# A minibinder for bacterial ribosomal protein uL13

The surface this minibinder covers on uL13, a protein of the bacterial large ribosomal subunit, centres on a helix and the loop that follows it, with the end of the target chain lying alongside. Charged and hydrophobic side chains sit close together there. All structures and binding effects described here are computed, not measured, and may be mistaken.

Target sequence: MDTLSYKTISANKATADKQWVVVDAEGQSLGRLASKVAILLRGKHKPSFTPHVDCGDNVIVINSEKINLTGNKWNDKTYIRHTGYPGGQRSLTATEMFGKDPARLVEKSVKGMLPKNKLGAALFRNLNVVVGSEHTHAAQKPTAINLNEFK

Starting binder, 94 residues: SAELALRLNNRIIELALRMQDNLEDVLDNEDDENAGFRVFNDIWDIIQAAGDDIEEAVRIVRERYGGRMSEEDMERLLEMIRELMRAWIEYRNQ

Co-folded model of the target and the binder:
């Protein structure tokens, strides 16, 4: 009945060897941070990468309030915010959203670099963005990744 | 061992992210602010298609992107690709 199905399950388990990684947003430009996080979430860095499979890592972004938002373009870039009420849709600039919810700004920027399909939504669920240096995933023993290359 | 595999995986992550930073630096003068990210994704597709054939990947990248950067930048990028592919092959052969 399901010979193809058991092969698919086996391949998914081989590519689902996910790690937990922590990246520090401090001093990173939003665009470069979002690109790097998207790479980690997508898993393109992995030899076992399979295009239709969620084979990337679970990514924790700390210090999201310390990203670098330089330049005037952030005053003009807008995001839609839903309030949960009919007719409650609102628009925020990136600068305004950063002031209110920097973690959400990072999340939306990363989401914009993920596939616009069911896979992309699954990858987005593996993203965990926090304010400050503390996160709640110590039990997963995340590996710290240094985004600032020294040497 | 599990420790060796983790170390190799972390090395591959660092190499991939270093290459992404380099591409964004090299292509910073282009009108398209996402040029580096798009070129990275294309290079990665080339690497995946080449499998273990490092010099095939290098040849294709040089042919496709040689006109978009200086010779010095191209040689640096190609060495990053070689490093990344060597680490990837070592990890996969574990």
């Amino acid at each position: 009945m399901d010979t193809l199905s058991y092969k698919t399950i086996s391949a998914n388990k081989a590519t689902a060897d996910k790690q937990w990684v922590v990246v520090d947003a401090e001093g990173q430009s939003l665009g470069r941070l979002a690109s790097k996080v998207a790479i980690l979430l997508r898993g393109k860095h992995k030899p076992s990468f399979t295009p239709h499979v969620d084979c990337g890592d679970n990514v924790i972004v700390i210090n999201s309030e310390k990203i670098n938002l330089t330049g005037n373009k952030w005053n003009d870039k807008t995001y839609i915010r839903h309030t949960g009420y009919p007719g409650g849709q609102r628009s925020l600039t990136a600068t305004e959203m950063f002031g209110k919810d920097p973690a959400r700004l990072v999340e939306k920027s990363v989401k914009g670099m993920l596939p616009k399909n069911k896979l992309g939504a699954a990858l987005f669920r593996n993203l965990n963005v926090v304010v400050g240096s503390e996160h709640t995933h110590a039990a997963q023993k995340p590996t710290a990744i240094n985004l600032n290359e020294f040497k | 061992s599990a420790e060796l595999a983790l170390r190799l995986n972390n090395r591959i992550i660092e190499l991939a992210l270093r290459m992404q930073d380099n591409l964004e630096d090299v292509l910073d003068n282009e009108d398209d602010e996402n040029a580096g990210f798009r070129v990275f994704n294309d290079i990665w597709d080339i690497i995946q298609a080449a499998g273990d054939d490092i010099e095939e990947a290098v040849r294709i990248v040089r042919e496709r992107y040689g006109g978009r950067m200086s010779e010095e930048d191209m040689e640096r990028l190609l060495e990053m690709i070689r490093e990344l592919m060597r680490a990837w092959i070592e990890y996969r052969n574990q």

Each mutant is compared with the parent sequence, meaning the best design up to that point.

## The target helix and its surroundings

Q: What does p.Asp21Lys, a charge reversal in binder helix 1, do?

A: Predicted binding is greatly reduced. Binder Asp21 forms salt bridges with target Arg32 and Lys36, and with lysine in its place the binder cannot be placed reliably. The likely cause is repulsion, since a positive charge now faces basic residues.

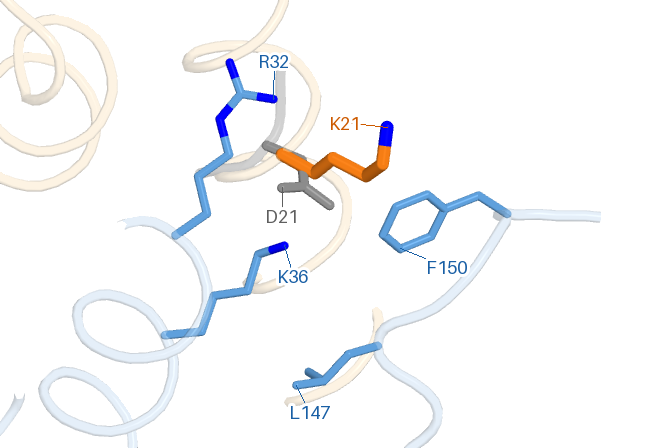
The p.Asp21Lys edit, with the old side chain in gray, the new one in orange, and target Arg32, Lys36, Leu147 and Phe150 in blue. Dashes in these pictures mark polar contacts in a single prediction; some don't hold up in repeat predictions, and the text doesn't count them.

Q: How does p.Glu33Tyr fare, in a binder loop?

A: It underperforms in silico. Binder Glu33 only grazes target Lys73, yet the mutant has no dependable binding position. So slight a contact explains little, although a neutral ring may forfeit some longer-range attraction to this basic surface.

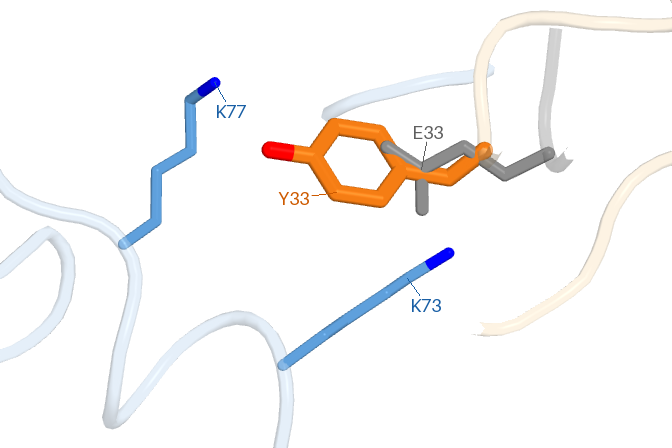
The p.Glu33Tyr edit beside target Lys73 and Lys77.

Q: What happens when p.Leu17Tyr puts an aromatic ring in helix 1?

A: The mutant is a far poorer predicted binder. Binder Leu17 nestles against target Lys36, Ile39 and Leu40, whereas tyrosine yields no convincing complex. Its rigid ring and polar tip probably fit badly in a space that suits a smaller, branched hydrocarbon.

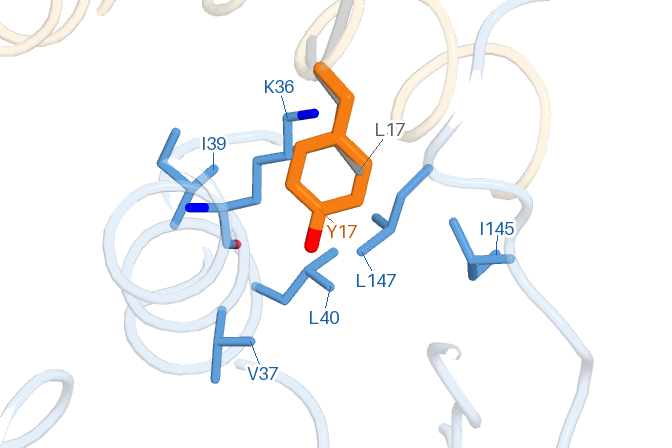
The p.Leu17Tyr mutant overlaid on the parent pose, near target Lys36, Ile39, Leu40 and Ile145.

Q: And p.Glu14Arg, a charge reversal one turn earlier in that helix?

A: It comes out ahead in the prediction and joins the parent sequence. Binder Glu14 hardly reaches target Glu149, but arginine forms a salt bridge with it and also lies against target Phe150. Turning like charges into an opposite pair plausibly accounts for the gain. Elsewhere, binder Ala16 meets target His45, binder Trp44 meets target Lys46, and binder Gln48 hydrogen-bonds to the backbone of target Phe49.

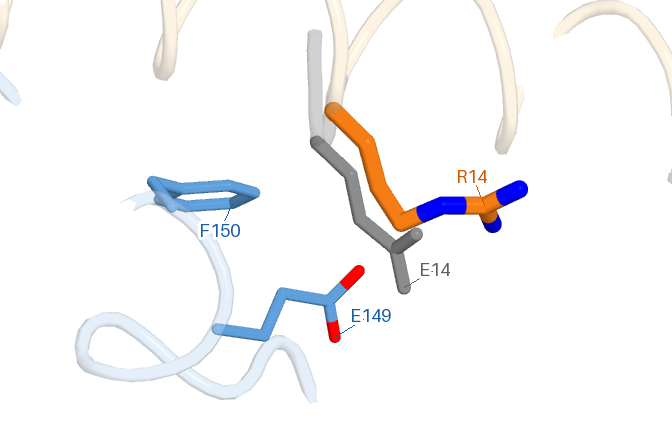
The p.Glu14Arg edit with target Glu149 and Phe150.

Q: What follows from p.Leu17Met, which trades one hydrophobic side chain for another?

A: Predicted binding is reduced. In the current parent sequence, binder Leu17 touches target Lys36 and Phe150, and methionine adds target Ile39 and Leu40. However, binder Ala16, Asp21 and Trp44 lose their packing against target His45, Lys36 and Lys46, respectively. The longer, more flexible side chain may gain local contact at the cost of seating its neighbours less well.

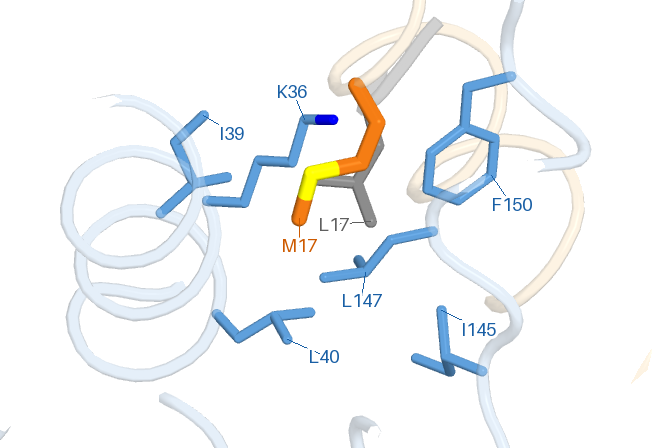
The p.Leu17Met edit among target Lys36, Ile39, Leu40 and Phe150.

Q: In helix 2, what is the effect of p.Phe37Gly?

A: The edit is predicted to be very harmful. Binder Phe37 rests on target Ser35, Ile39 and Met113, and without it the binder's placement becomes uncertain. Glycine leaves nothing to cover that largely hydrophobic patch and also tends to loosen helices, so both effects may contribute.

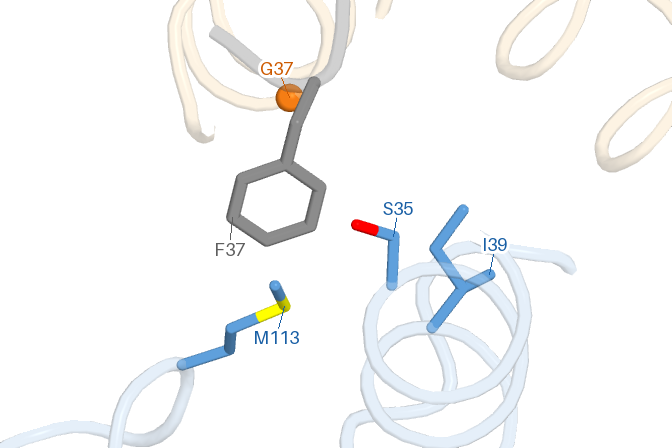
The p.Phe37Gly edit facing target Ser35, Ile39 and Met113.

Q: Back in helix 1, how does p.Gln20Asp compare?

A: Predicted binding is greatly improved, and the edit is carried forward. Binder Gln20 hydrogen-bonds to the side chain and backbone of target Ser35 and leans on target Lys36 and Ile39. Aspartate gives up the backbone bond, keeps the other bond and the Ile39 contact, and forms a salt bridge with Lys36. That charge pairing appears to outweigh what is lost. Farther off, binder Ile12 picks up target His45, while the contacts recently gained by binder Ala16, Trp44 and Gln48 disappear.

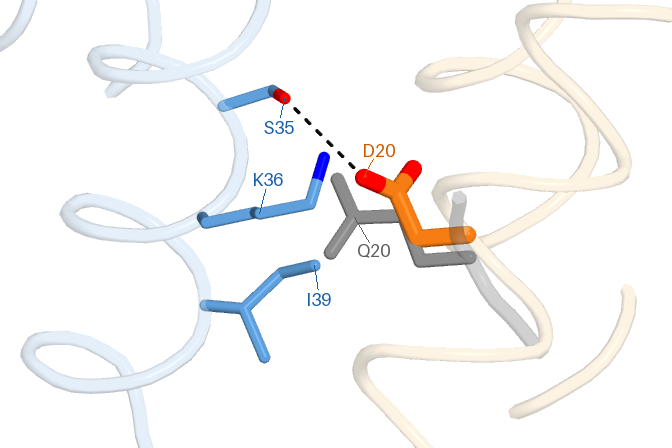
The p.Gln20Asp edit with target Ser35, Lys36 and Ile39.

## The rim and the loop around target His45

Q: What does p.Leu6Arg do near the start of helix 1?

A: It comes out behind in the prediction. Binder Leu6 just brushes target Gln19, and arginine finds no lasting partner, although binder Tyr91 gains a hydrogen bond to target Asp17. These contacts do not explain the decline.

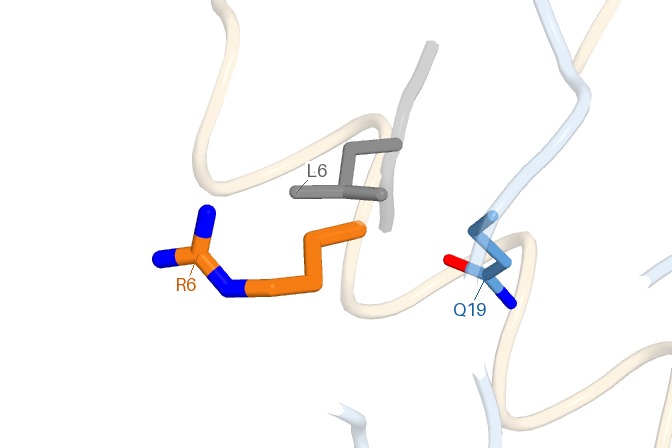
The p.Leu6Arg edit near target Gln19.

Q: How about p.Ile12Gln, which brings a polar amide into helix 1?

A: This mutant is a poorer predicted binder. Binder Ile12 sits against target His45, whereas glutamine touches target Pro47 instead. Binder Trp44 also loses target His45, and binder Asp45 loses its salt bridge to target Lys44. New contacts from binder Ile13, Ala16 and Asn41 do not make up the difference, suggesting that a hydrophobic residue here helps seat the binder on the loop.

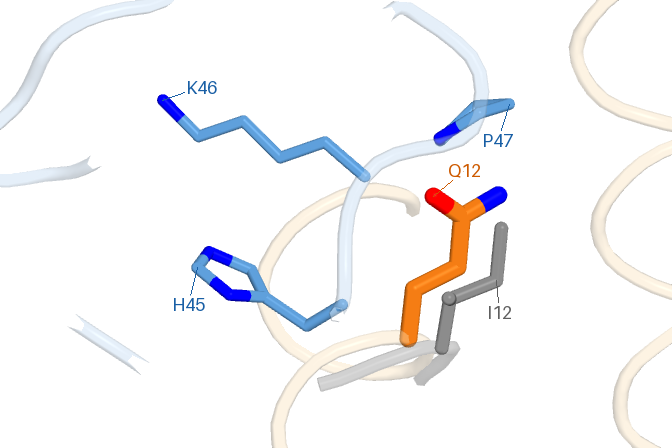
The p.Ile12Gln edit beside target His45, Lys46 and Pro47.

Q: What comes of p.Gly51Leu, in the binder loop after helix 2?

A: It underperforms badly in silico. Binder Gly51 has no persistent contact with the target, yet leucine leaves the modelled complex in doubt. Lost contacts cannot account for this. Glycine may allow a turn that leucine strains, or the added bulk may crowd the beginning of the target chain.

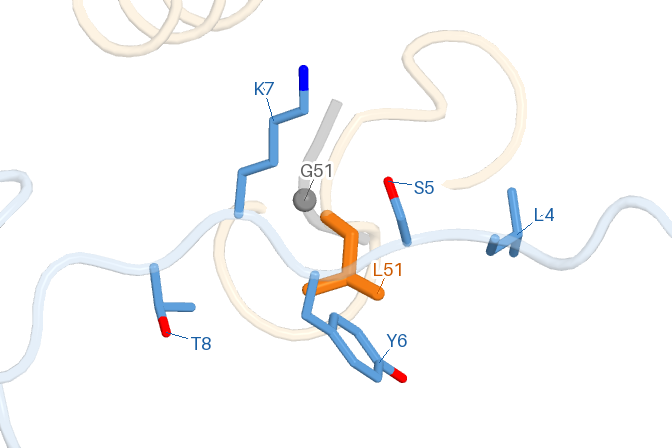
The p.Gly51Leu mutant overlaid on the parent pose, with target Leu4, Ser5, Tyr6, Lys7 and Thr8.

Q: Where does p.Gln48Leu, late in helix 2, leave the design?

A: The edit is predicted to be harmful. Binder Gln48 makes only glancing contact with target Phe49, and leucine holds on to nothing. Binder Asn41 gains a hydrogen bond to target Lys44 while binder Asp45 loses its salt bridge to the same lysine, possibly an unfavourable exchange.

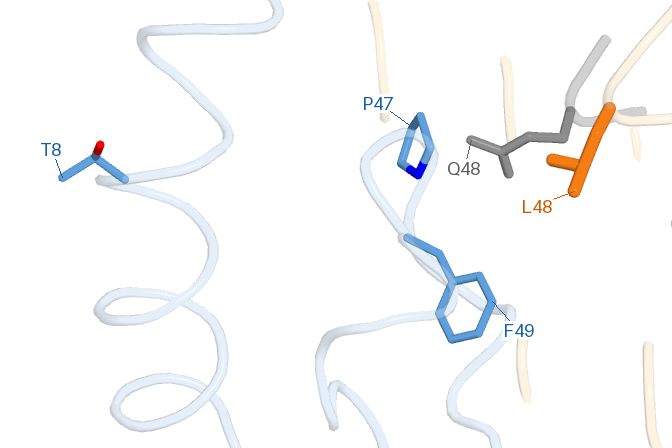
The p.Gln48Leu edit with target Thr8, Pro47 and Phe49.

Q: Over in helix 4, what does p.Trp88Glu change?

A: Predicted binding is sharply reduced. Binder Trp88 lies against target Lys46 and Pro47, and the glutamate mutant settles into no trustworthy arrangement. An acid near a lysine might look attractive, but it cannot supply the broad ring surface that probably supports this contact, and perhaps the binder's own fold.

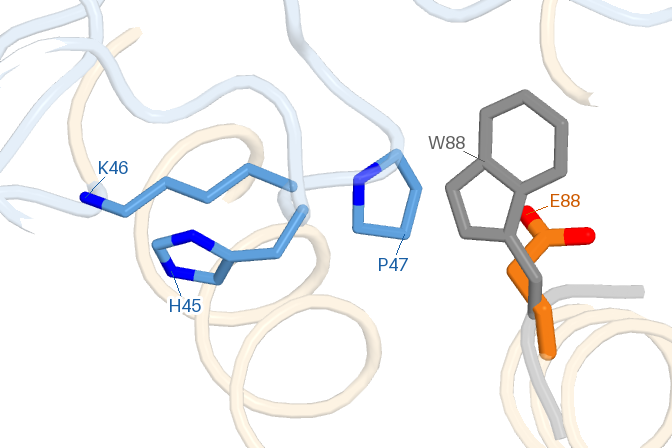
The p.Trp88Glu mutant overlaid on the parent pose, beside target His45, Lys46 and Pro47.

Q: What about p.Ala49Gln, which lengthens a side chain in helix 2?

A: It is predicted to be harmless, with no clear benefit, and is not kept. Neither alanine nor glutamine engages the target consistently, which fits a position that has room to spare.

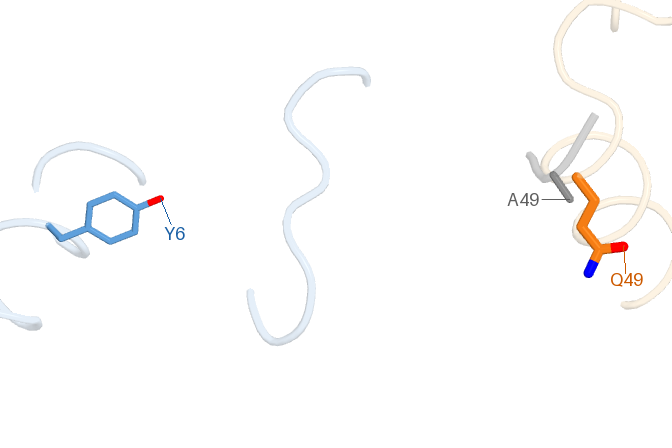
The p.Ala49Gln edit near target Tyr6.

Q: How does p.Trp44Met, replacing a ring with a flexible chain in helix 2, turn out?

A: It far outperforms the parent sequence in silico and is adopted. Tryptophan and methionine both contact target Lys44 and His45, so the visible gains lie elsewhere. Binder Ile13 reaches target Ile145, binder Ala16 regains target His45, and binder Gln48 hydrogen-bonds to the backbone of target Pro47. The slimmer side chain may let the surrounding helices settle more closely onto the target.

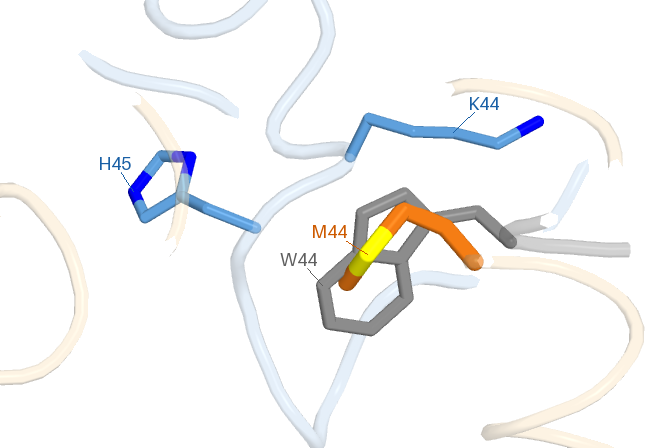
The p.Trp44Met edit against target Lys44 and His45.

## Binder helix 1 along the target helix

Q: What happens when p.Glu24Asn removes a negative charge from helix 1?

A: Predicted binding is essentially unchanged, and the parent sequence stays as it is. Binder Glu24 has a salt bridge to target Arg32 and a hydrogen bond to target Ser35. Asparagine keeps only the packing against Arg32, while binder Phe37 gains target Ala38. Binder Asp21 and Asp25 also pair with that arginine, which may make this charge dispensable.

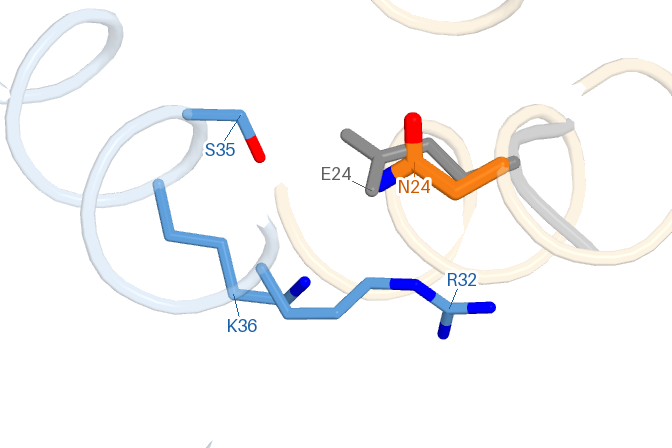
The p.Glu24Asn edit with target Arg32, Ser35 and Lys36.

Q: What is the result of p.Leu17Pro, in the middle of the same helix?

A: The mutant comes out far behind in the prediction. Binder Leu17 now fits among target Lys36, Ile39, Leu40 and Phe150, and proline keeps none of these contacts. The binder shifts, so that its Ile12 leaves target His45 and Pro47 and its Ile13 leaves target Leu40. Instead, binder Ala2 and Ala5 meet target His45, and binder Leu6 meets target Lys36. Proline lacks the backbone hydrogen-bond donor that a helix uses, so it probably distorts the helix as well as removing an anchor.

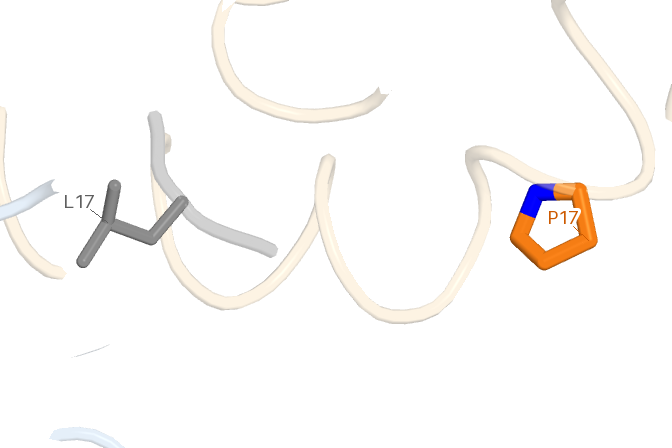
The p.Leu17Pro edit, with the parent binder overlaid on the mutant's pose.

## The interface as a whole

The best design overall is p.Glu14Arg/p.Gln20Asp/p.Trp44Met, a far better predicted binder than the start, with a confidently modelled interface.

Its sequence: SAELALRLNNRIIRLALRMDDNLEDVLDNEDDENAGFRVFNDIMDIIQAAGDDIEEAVRIVRERYGGRMSEEDMERLLEMIRELMRAWIEYRNQ

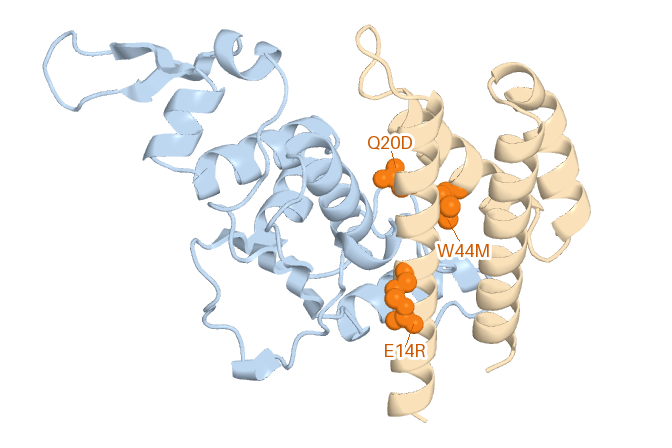
The whole final complex, with the target in pale blue, the binder in pale orange and the side chains of p.Glu14Arg/p.Gln20Asp/p.Trp44Met as orange spheres.

The predictions favour charges matched to each part of this target. Aspartates at binder positions 20 and 21 suit the basic patch of target Arg32 and Lys36, while arginine at position 14 suits target Glu149 and Phe150. Binder Glu33 is preferred to tyrosine near target Lys73, whereas the charge at position 24 appears optional.

Alongside these charges, the predictions favour hydrophobic side chains of the right shape. On the target helix, binder position 17 does better with leucine than with methionine, tyrosine or proline, and position 37 benefits from its phenylalanine. Against the target loop from Lys44 to Pro47, the preferred binder residues are Ile12, Trp88 and, at position 44, methionine in place of the bulkier tryptophan.

The changes to avoid, by the same predictions, are a positive charge at binder position 21, proline in the middle of helix 1, and polar or tiny replacements for the hydrophobic anchors. Binder Leu6, Gln48 and especially Gly51 are also best retained, even though they touch the target little or not at all when their replacements are tried.